# Side-chain swaps in a minibinder against a Pseudonocardiaceae ester cyclase

The target is an ester cyclase from Pseudonocardiaceae.

Target sequence: MTGAQLVKHITEKVVNQGDLSIVYDLFASDYVAHKTGMSLPRGPEAFKMSVRQWRDAFPDYRVVIEDVFESGDLVTSRYVAEGTHLGALMGIPPSEKGFKITGTEVHRVADGKVAESWLADDIPRLLSDLGILAPVNTRPGQWT

Starting binder sequence: MSEEQKKLVRKTFDEYLEDVLENQEDELKEIKDDPDEVVKFLLHLASGALLFFASQYKVKEIDEINEEYPLFLEYAYEFFEEWRAR

All structures and binding effects described here are computed predictions, not measurements.

## Design 1: p.Leu45Tyr

Variant p.Leu45Tyr is predicted to behave as a severely compromised binder relative to its parent, the starting sequence. Leu45, in binder helix 2, forms a backbone-to-backbone hydrogen bond with target Gly37, whereas the tyrosine variant has no reliable binding pose. Tyrosine offers the same backbone groups, so the likely problem is fitting its larger ring beside the target loop. The swap is dropped.

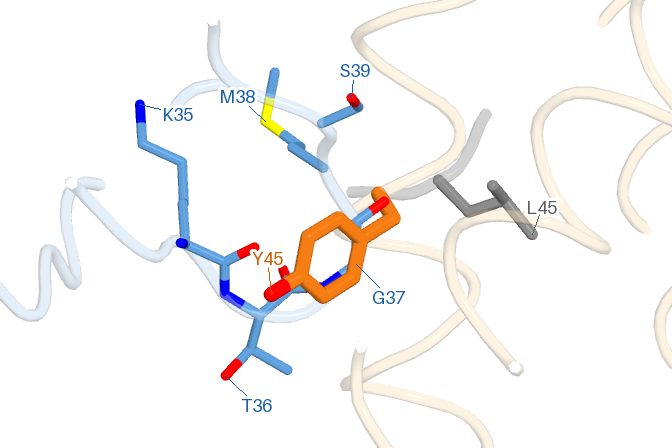
Swap p.Leu45Tyr overlaid on the parent's pose near target Lys35 to Ser39, with the old side chain gray, the new one orange and target residues blue. Only one of the repeated predictions is pictured each time, with dashes for its possible hydrogen bonds; the discussion ignores those that don't recur across predictions.

## Design 2: p.Ser47Val

Predicted affinity after p.Ser47Val stands about level with that of the parent. In helix 2, Ser47 only grazes target Ile123, Pro124 and Leu127. Valine rests against target Met38 and Pro124, and binder Leu43 also reaches Pro124. However, binder His44 and Asn66 lose their hydrogen bonds to the target backbone, which may offset the added nonpolar contact. Serine stays.

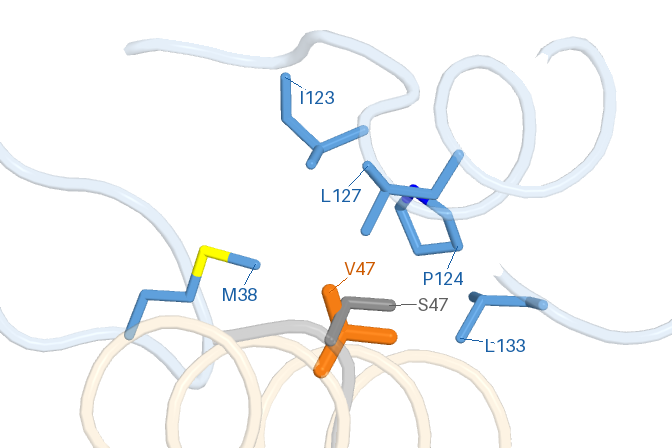
Swap p.Ser47Val with target Met38, Ile123, Pro124 and Leu127.

## Design 3: p.Pro70Leu

With p.Pro70Leu, modelled binding is essentially unaffected. Pro70, in helix 3, lies against target Pro135, while leucine finds no lasting partner. Binder Asn66 loses its hydrogen bonds and binder Tyr69 leaves target Ile132, although binder Ile62 gains target Ser95. The proline contact appears dispensable, but the swap is not kept.

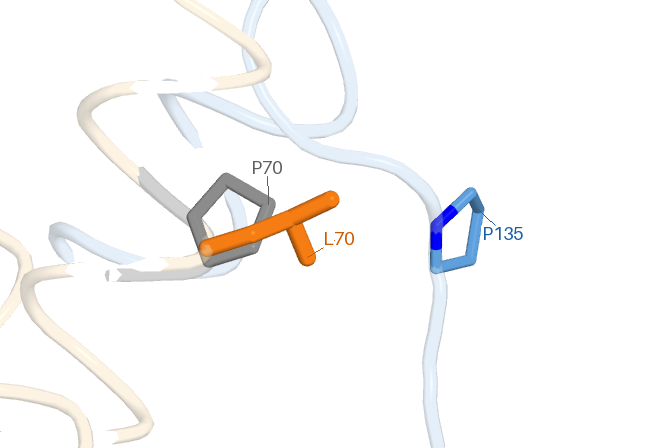
Swap p.Pro70Leu beside target Pro135.

## Design 4: p.Ser55Trp

Variant p.Ser55Trp is modelled as a compromised binder. Ser55, in helix 2, touches target Met90, and their backbones share a hydrogen bond. With tryptophan, the binder cannot be placed with confidence. Such a close approach of the two main chains plausibly leaves little room for an indole ring, and the parent is retained.

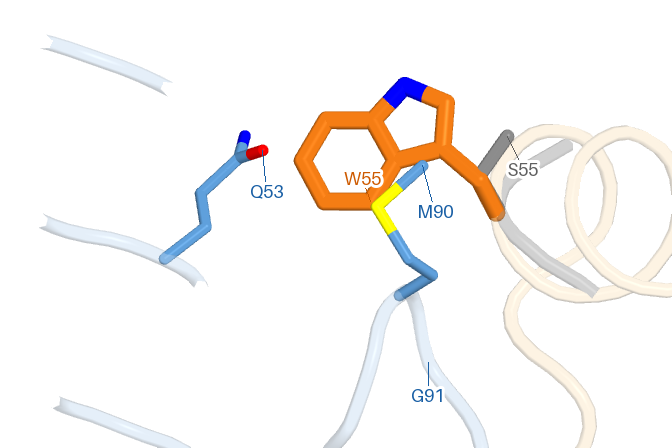
Swap p.Ser55Trp with target Gln53, Met90 and Gly91.

## Design 5: p.Lys40Phe and p.Asn66Gln

Computed affinity after p.Lys40Phe and p.Asn66Gln stands above that of the parent. In helix 2, Lys40 has no stable target contact, whereas phenylalanine lies against target Thr36. In helix 3, Asn66 hydrogen-bonds to the backbone of target Gly131 and Leu133; the longer glutamine keeps the Gly131 bond and touches target Ala134.

Elsewhere, binder Asp19 gains a hydrogen bond to target Ser39, and binder Leu43 and Leu51 reach target Pro124 and Leu127, respectively. Binder Tyr69 releases target Ile132 and Ala134, and binder Pro70 releases target Pro135. Added nonpolar packing may explain the gain, but neither swap can be credited alone. Both pass into the new parent.

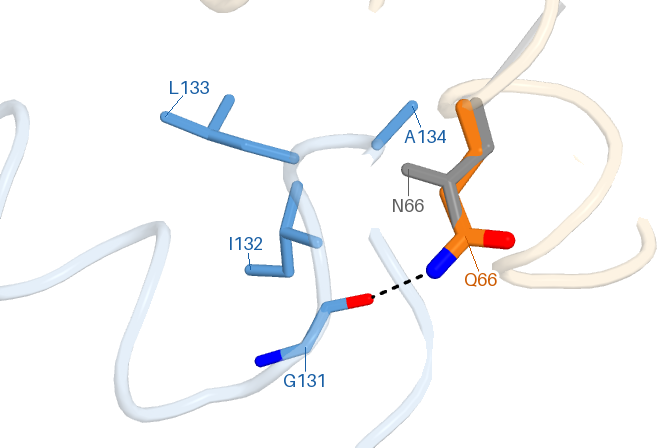
Swap p.Asn66Gln with target Gly131 to Ala134.

## Design 6: p.Leu51Trp

With p.Leu51Trp, predicted binding suffers greatly. Leu51, in helix 2, nestles against the hydrophobic side chains of target Met90 and Leu127, and the variant yields no dependable complex. Tryptophan is also hydrophobic but is probably too bulky for this space. The swap is discarded.

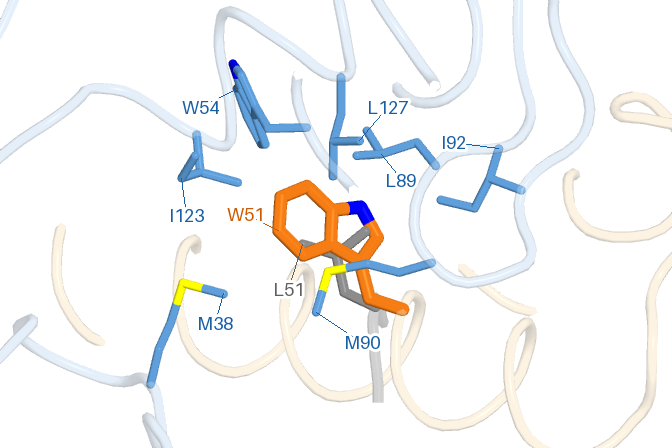
Swap p.Leu51Trp among target Met38, Trp54, Met90, Ile92 and Leu127.

## Design 7: p.Leu51Val

Variant p.Leu51Val is expected to be a much weaker binder than the parent. Leucine's packing with target Met90 and Leu127 gives way to an uncertain pose. Valine is shorter and less favorable in a helix, which suggests that nonpolar character is insufficient here without suitable reach and shape. Leucine stays.

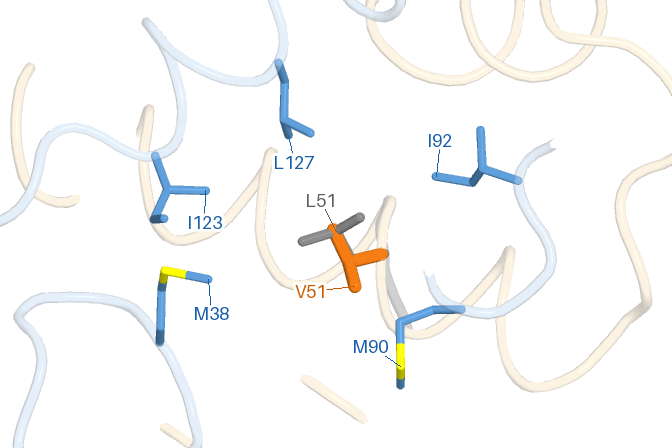
Swap p.Leu51Val among target Met38, Met90, Ile92, Ile123 and Leu127.

## Design 8: p.Leu51Asn

Predicted affinity after p.Leu51Asn stands far below that of the parent, and no trustworthy pose emerges. Asparagine is close to leucine in size, but it would put a polar amide against target Met90 and Leu127, probably shedding water without gaining hydrogen bonds in return. The parent is unchanged.

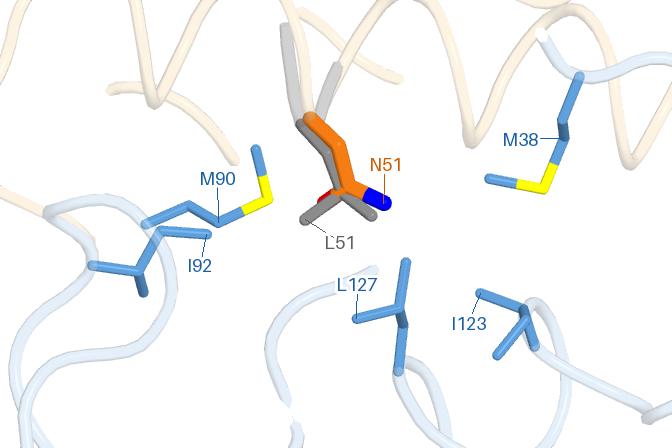
Swap p.Leu51Asn overlaid on the parent's pose, with target Met38, Met90, Ile92 and Leu127.

## Design 9: p.Phe41Tyr

In the case of p.Phe41Tyr, computed binding suffers. Either ring at this helix 2 position contacts target Thr36 and Gly37, but with tyrosine the binder shifts, and its Tyr16, Asp19 and Val20 each lose a contact with target Ser39. Accommodating the added hydroxyl may therefore loosen the hold of helix 1 on the same target loop. Phenylalanine is retained.

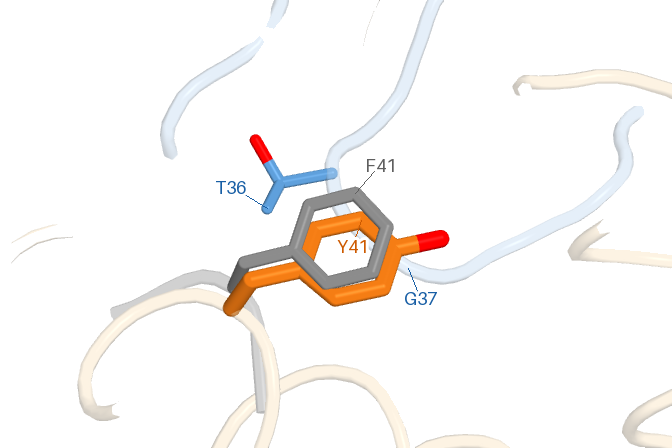
Swap p.Phe41Tyr beside target Thr36 and Gly37.

## Design 10: p.Tyr16Val

Variant p.Tyr16Val is predicted to behave as a binder roughly equivalent to the parent. In helix 1, Tyr16 covers target Met38 and Ser39 and hydrogen-bonds to the Ser39 backbone, while the smaller valine makes no persistent contact. Binder Val20, Glu27 and His44 also lose interactions with target Ser39, Thr36 and Gly37, respectively. The contacts do not explain why these losses are tolerated. The swap is not adopted.

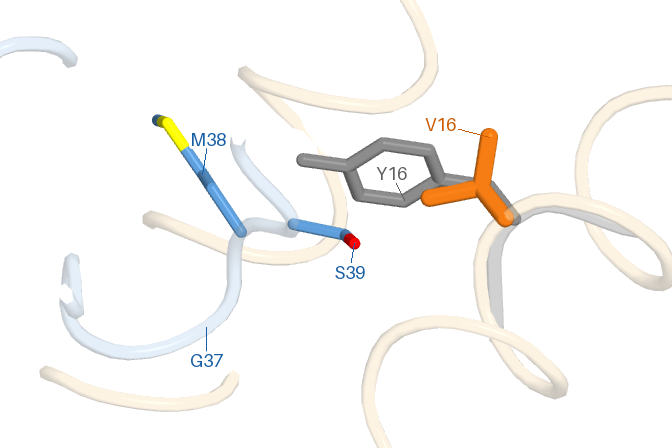
Swap p.Tyr16Val with target Gly37, Met38 and Ser39.

## Design 11: p.Leu45Phe and p.Leu50Phe

Modelled affinity after p.Leu45Phe and p.Leu50Phe, both in helix 2, stands below that of the parent. Leu50 only brushes target Ile132 and Leu133, whereas Phe50 settles against target Ile92 and Ile132. Phe45 touches target Gly37 but lacks leucine's backbone hydrogen bond to it, and binder Val20, Leu43 and His44 each lose some packing. The added bulk may hinder a close fit, though the effects of the two swaps cannot be separated. Neither is kept.

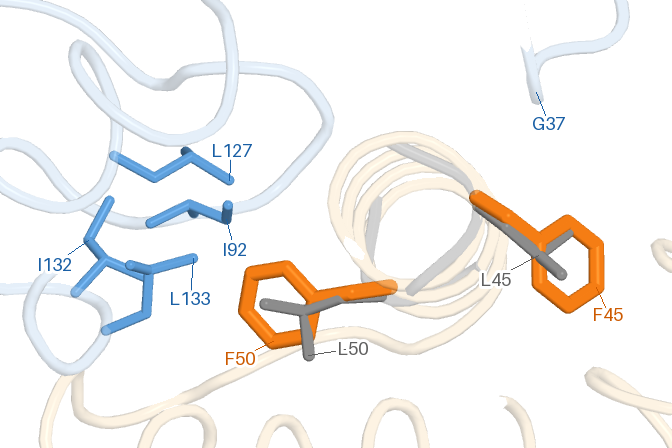
Swaps p.Leu45Phe and p.Leu50Phe with target Gly37, Ile92, Ile132 and Leu133.

## Design 12: p.Ala54Val

With p.Ala54Val, predicted binding suffers. Both side chains contact target Ile92 from helix 2, but neighboring binder Ser55 loses its backbone bond to target Met90, and binder Asp19 loses its bond to target Ser39. Valine's extra methyl groups may prop the helix away from the target. Alanine stays.

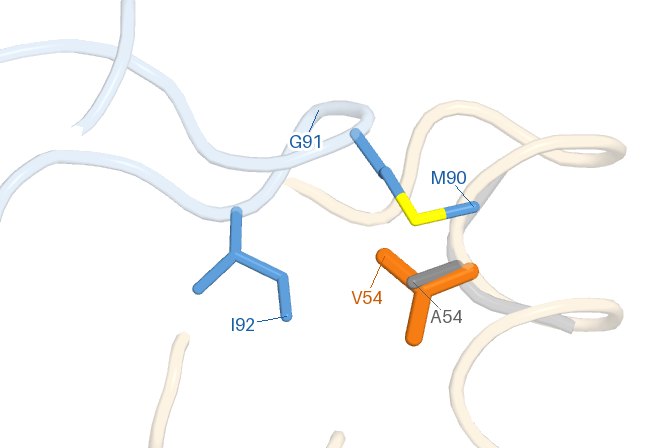
Swap p.Ala54Val with target Met90, Gly91 and Ile92.

## Design 13: p.Phe41Ile and p.Leu43Phe

The variant carrying p.Phe41Ile and p.Leu43Phe is modelled as a severely compromised binder. In the parent's helix 2, Phe41 meets target Thr36 and Gly37, and Leu43 meets target Pro124. The variant has no reliable placement, so it is unclear whether removing one ring, adding the other, or both cause the loss. Both swaps are dropped.

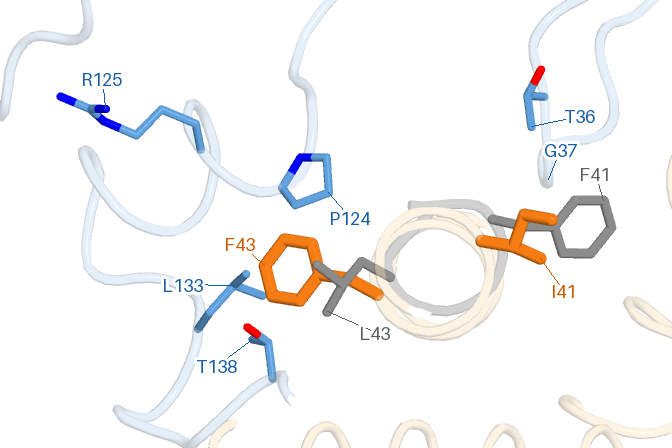
Swaps p.Phe41Ile and p.Leu43Phe overlaid on the parent's pose, with target Thr36, Gly37, Pro124 and Arg125.

## Design 14: p.His44Asn

Expected affinity after p.His44Asn stands about level with that of the parent. His44, in helix 2, contacts target Gly37, Met38, Ile123 and Pro124 and hydrogen-bonds to the backbone of target Asp121. The smaller asparagine keeps the Gly37 and Met38 contacts and bonds to the backbone of target Thr36 instead, apparently an even trade. The parent is retained.

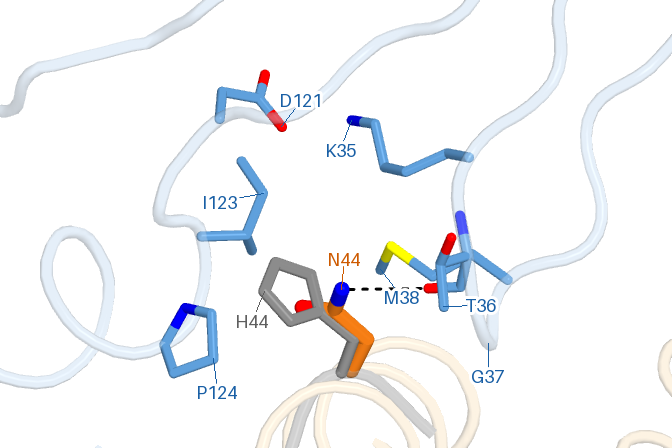
Swap p.His44Asn with target Thr36, Gly37, Met38, Asp121, Ile123 and Pro124.

## Design 15: p.Asp19Tyr and p.Asp36Tyr

With p.Asp19Tyr and p.Asp36Tyr together, computed binding suffers greatly. Binder Asp19, in helix 1, hydrogen-bonds to target Ser39, while binder Asp36, in helix 2, has no consistent target partner. The variant's pose is uncertain. Other designs lose the Asp19 bond at less cost, so added bulk or lost negative charge may contribute, but the contacts do not settle this. Neither swap is kept.

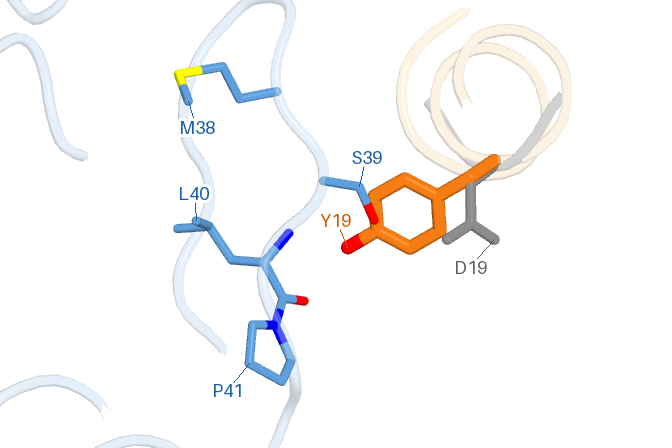
Swap p.Asp19Tyr overlaid on the parent's pose near target Met38 to Pro41.

## Design 16: p.Leu45Asp

Variant p.Leu45Asp is predicted to be a far poorer binder than the parent. Leucine's backbone bonds to target Gly37, whereas aspartate gives no credible docked arrangement. A carboxylate is costly to bury and aspartate forms helices poorly. Taken with the aromatic swaps here, this suggests a need for a nonpolar side chain of moderate size. Leucine stays.

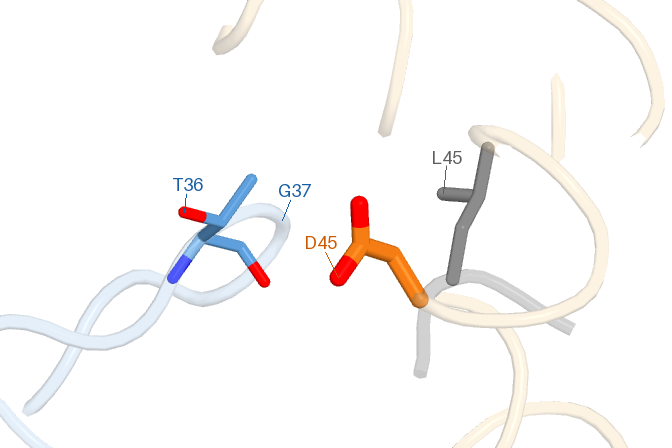
Swap p.Leu45Asp beside target Thr36 and Gly37.

## Design 17: p.His44Gln

Predicted affinity after p.His44Gln stands far above that of the parent. Histidine hydrogen-bonds to the backbone of target Asp121; glutamine keeps that bond and adds others to the backbone of target Thr36 and Ile123. It also lies against target Thr36, Gly37 and Met38, although histidine's packing with target Ile123 and Pro124 is lost, as is the bond from binder Glu27 to target Thr36.

An amide can both donate and accept hydrogen bonds. Glutamine's is carried one methylene farther out than asparagine's, which probably lets it bridge two target segments where asparagine reaches only one. This design becomes the parent.

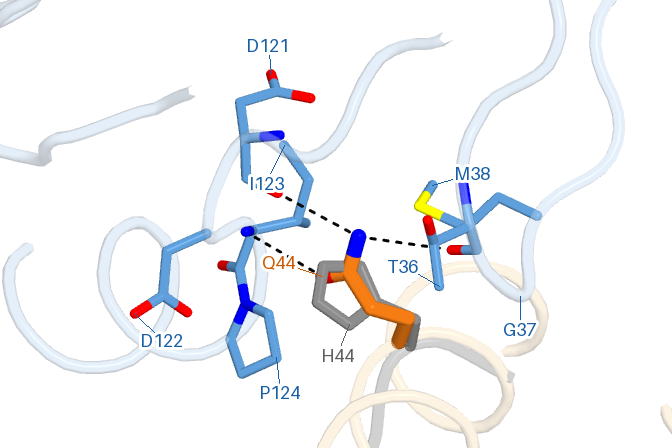
Swap p.His44Gln with target Thr36 to Met38 and Asp121 to Pro124.

## Design 18: p.Tyr16Glu and p.Ala54Val

With p.Tyr16Glu and p.Ala54Val, modelled binding suffers. Glu16 preserves the hydrogen bond to the target Ser39 backbone but not tyrosine's packing. Val54 still touches target Ile92, yet binder Ser55 again loses its bond to target Met90, and binder Ile62 leaves target Ser95 and Ile132. Since p.Ala54Val is unfavorable alone, it probably contributes, while the effect of glutamate remains unresolved. Both swaps are dropped.

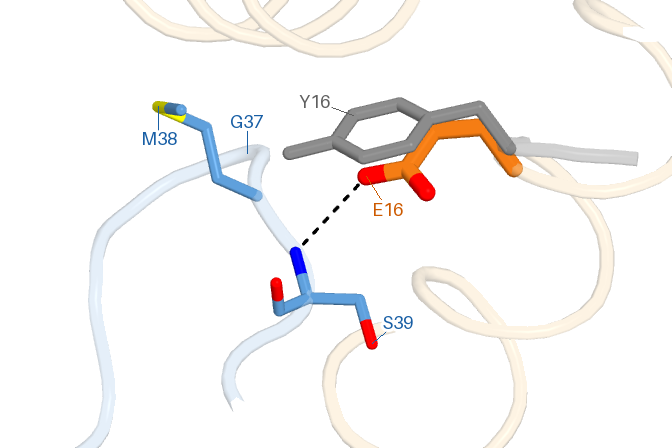
Swap p.Tyr16Glu with target Gly37, Met38 and Ser39.

## Design 19: p.Asn23Asp

Variant p.Asn23Asp is predicted to behave as an improved binder. In helix 1, Asn23 hydrogen-bonds to target Arg42, whereas aspartate bonds to target His34. The carboxylate is nearly the same size as the amide but is a stronger acceptor, which may suit the histidine ring's NH group. The swap is kept.

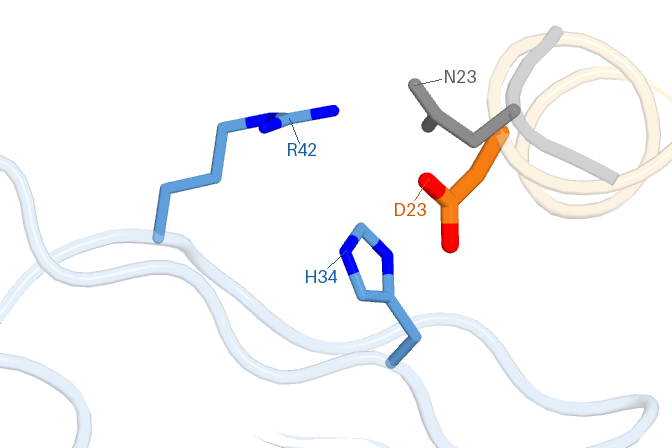
Swap p.Asn23Asp with target His34 and Arg42.

## The combined design: p.Asn23Asp, p.Lys40Phe, p.His44Gln and p.Asn66Gln

The best design overall carries these four swaps. It is predicted to bind far better than the starting binder, and its interface is modelled with confidence.

Final binder sequence: MSEEQKKLVRKTFDEYLEDVLEDQEDELKEIKDDPDEVVFFLLQLASGALLFFASQYKVKEIDEIQEEYPLFLEYAYEFFEEWRAR

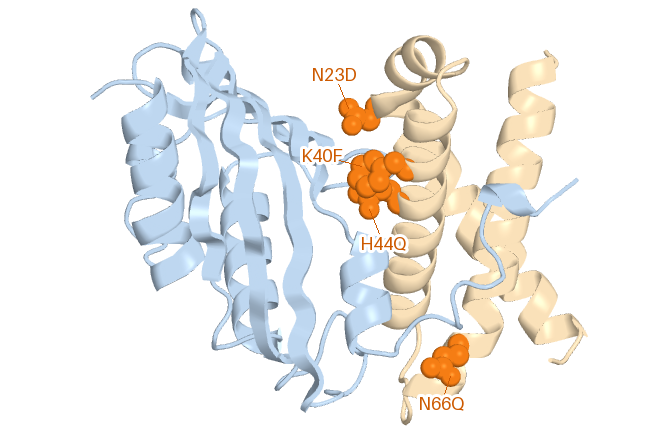
The whole final complex, with the target pale blue, the binder pale orange and the side chains that differ from the start as orange spheres.

## What the predictions favor against this target

The predictions favor a binder that hydrogen-bonds to the target's exposed backbone. The clearest case is binder Gln44, which links target Thr36 with Asp121 and Ile123; histidine and asparagine do less well. Binder Gln24 and Leu45 engage the backbone around target Gly37, binder Ser55 that of target Met90, and binder Gln66 that of target Gly131. Gln66 is supported only jointly with binder Phe40, which in the final model rests on target Thr36 and Ala120. At binder position 23, aspartate is preferred over asparagine and pairs with target His34.

Nonpolar contacts appear to need a close match in size. On the binder, the predictions favor leucine at 51 against target Met90 and Leu127, leucine at 45 and phenylalanine at 41 beside target Gly37, and small residues at 54 and 55 against target Ile92 and Met90. Binder positions 16, 47 and 70 tolerate the single swaps tried without benefiting. The predictions disfavor larger, smaller or polar replacements for Leu51, an aromatic ring or negative charge at 45, an added hydroxyl at 41, paired tyrosines at 19 and 36, and extra bulk at 54 or 55, where the two backbones come close.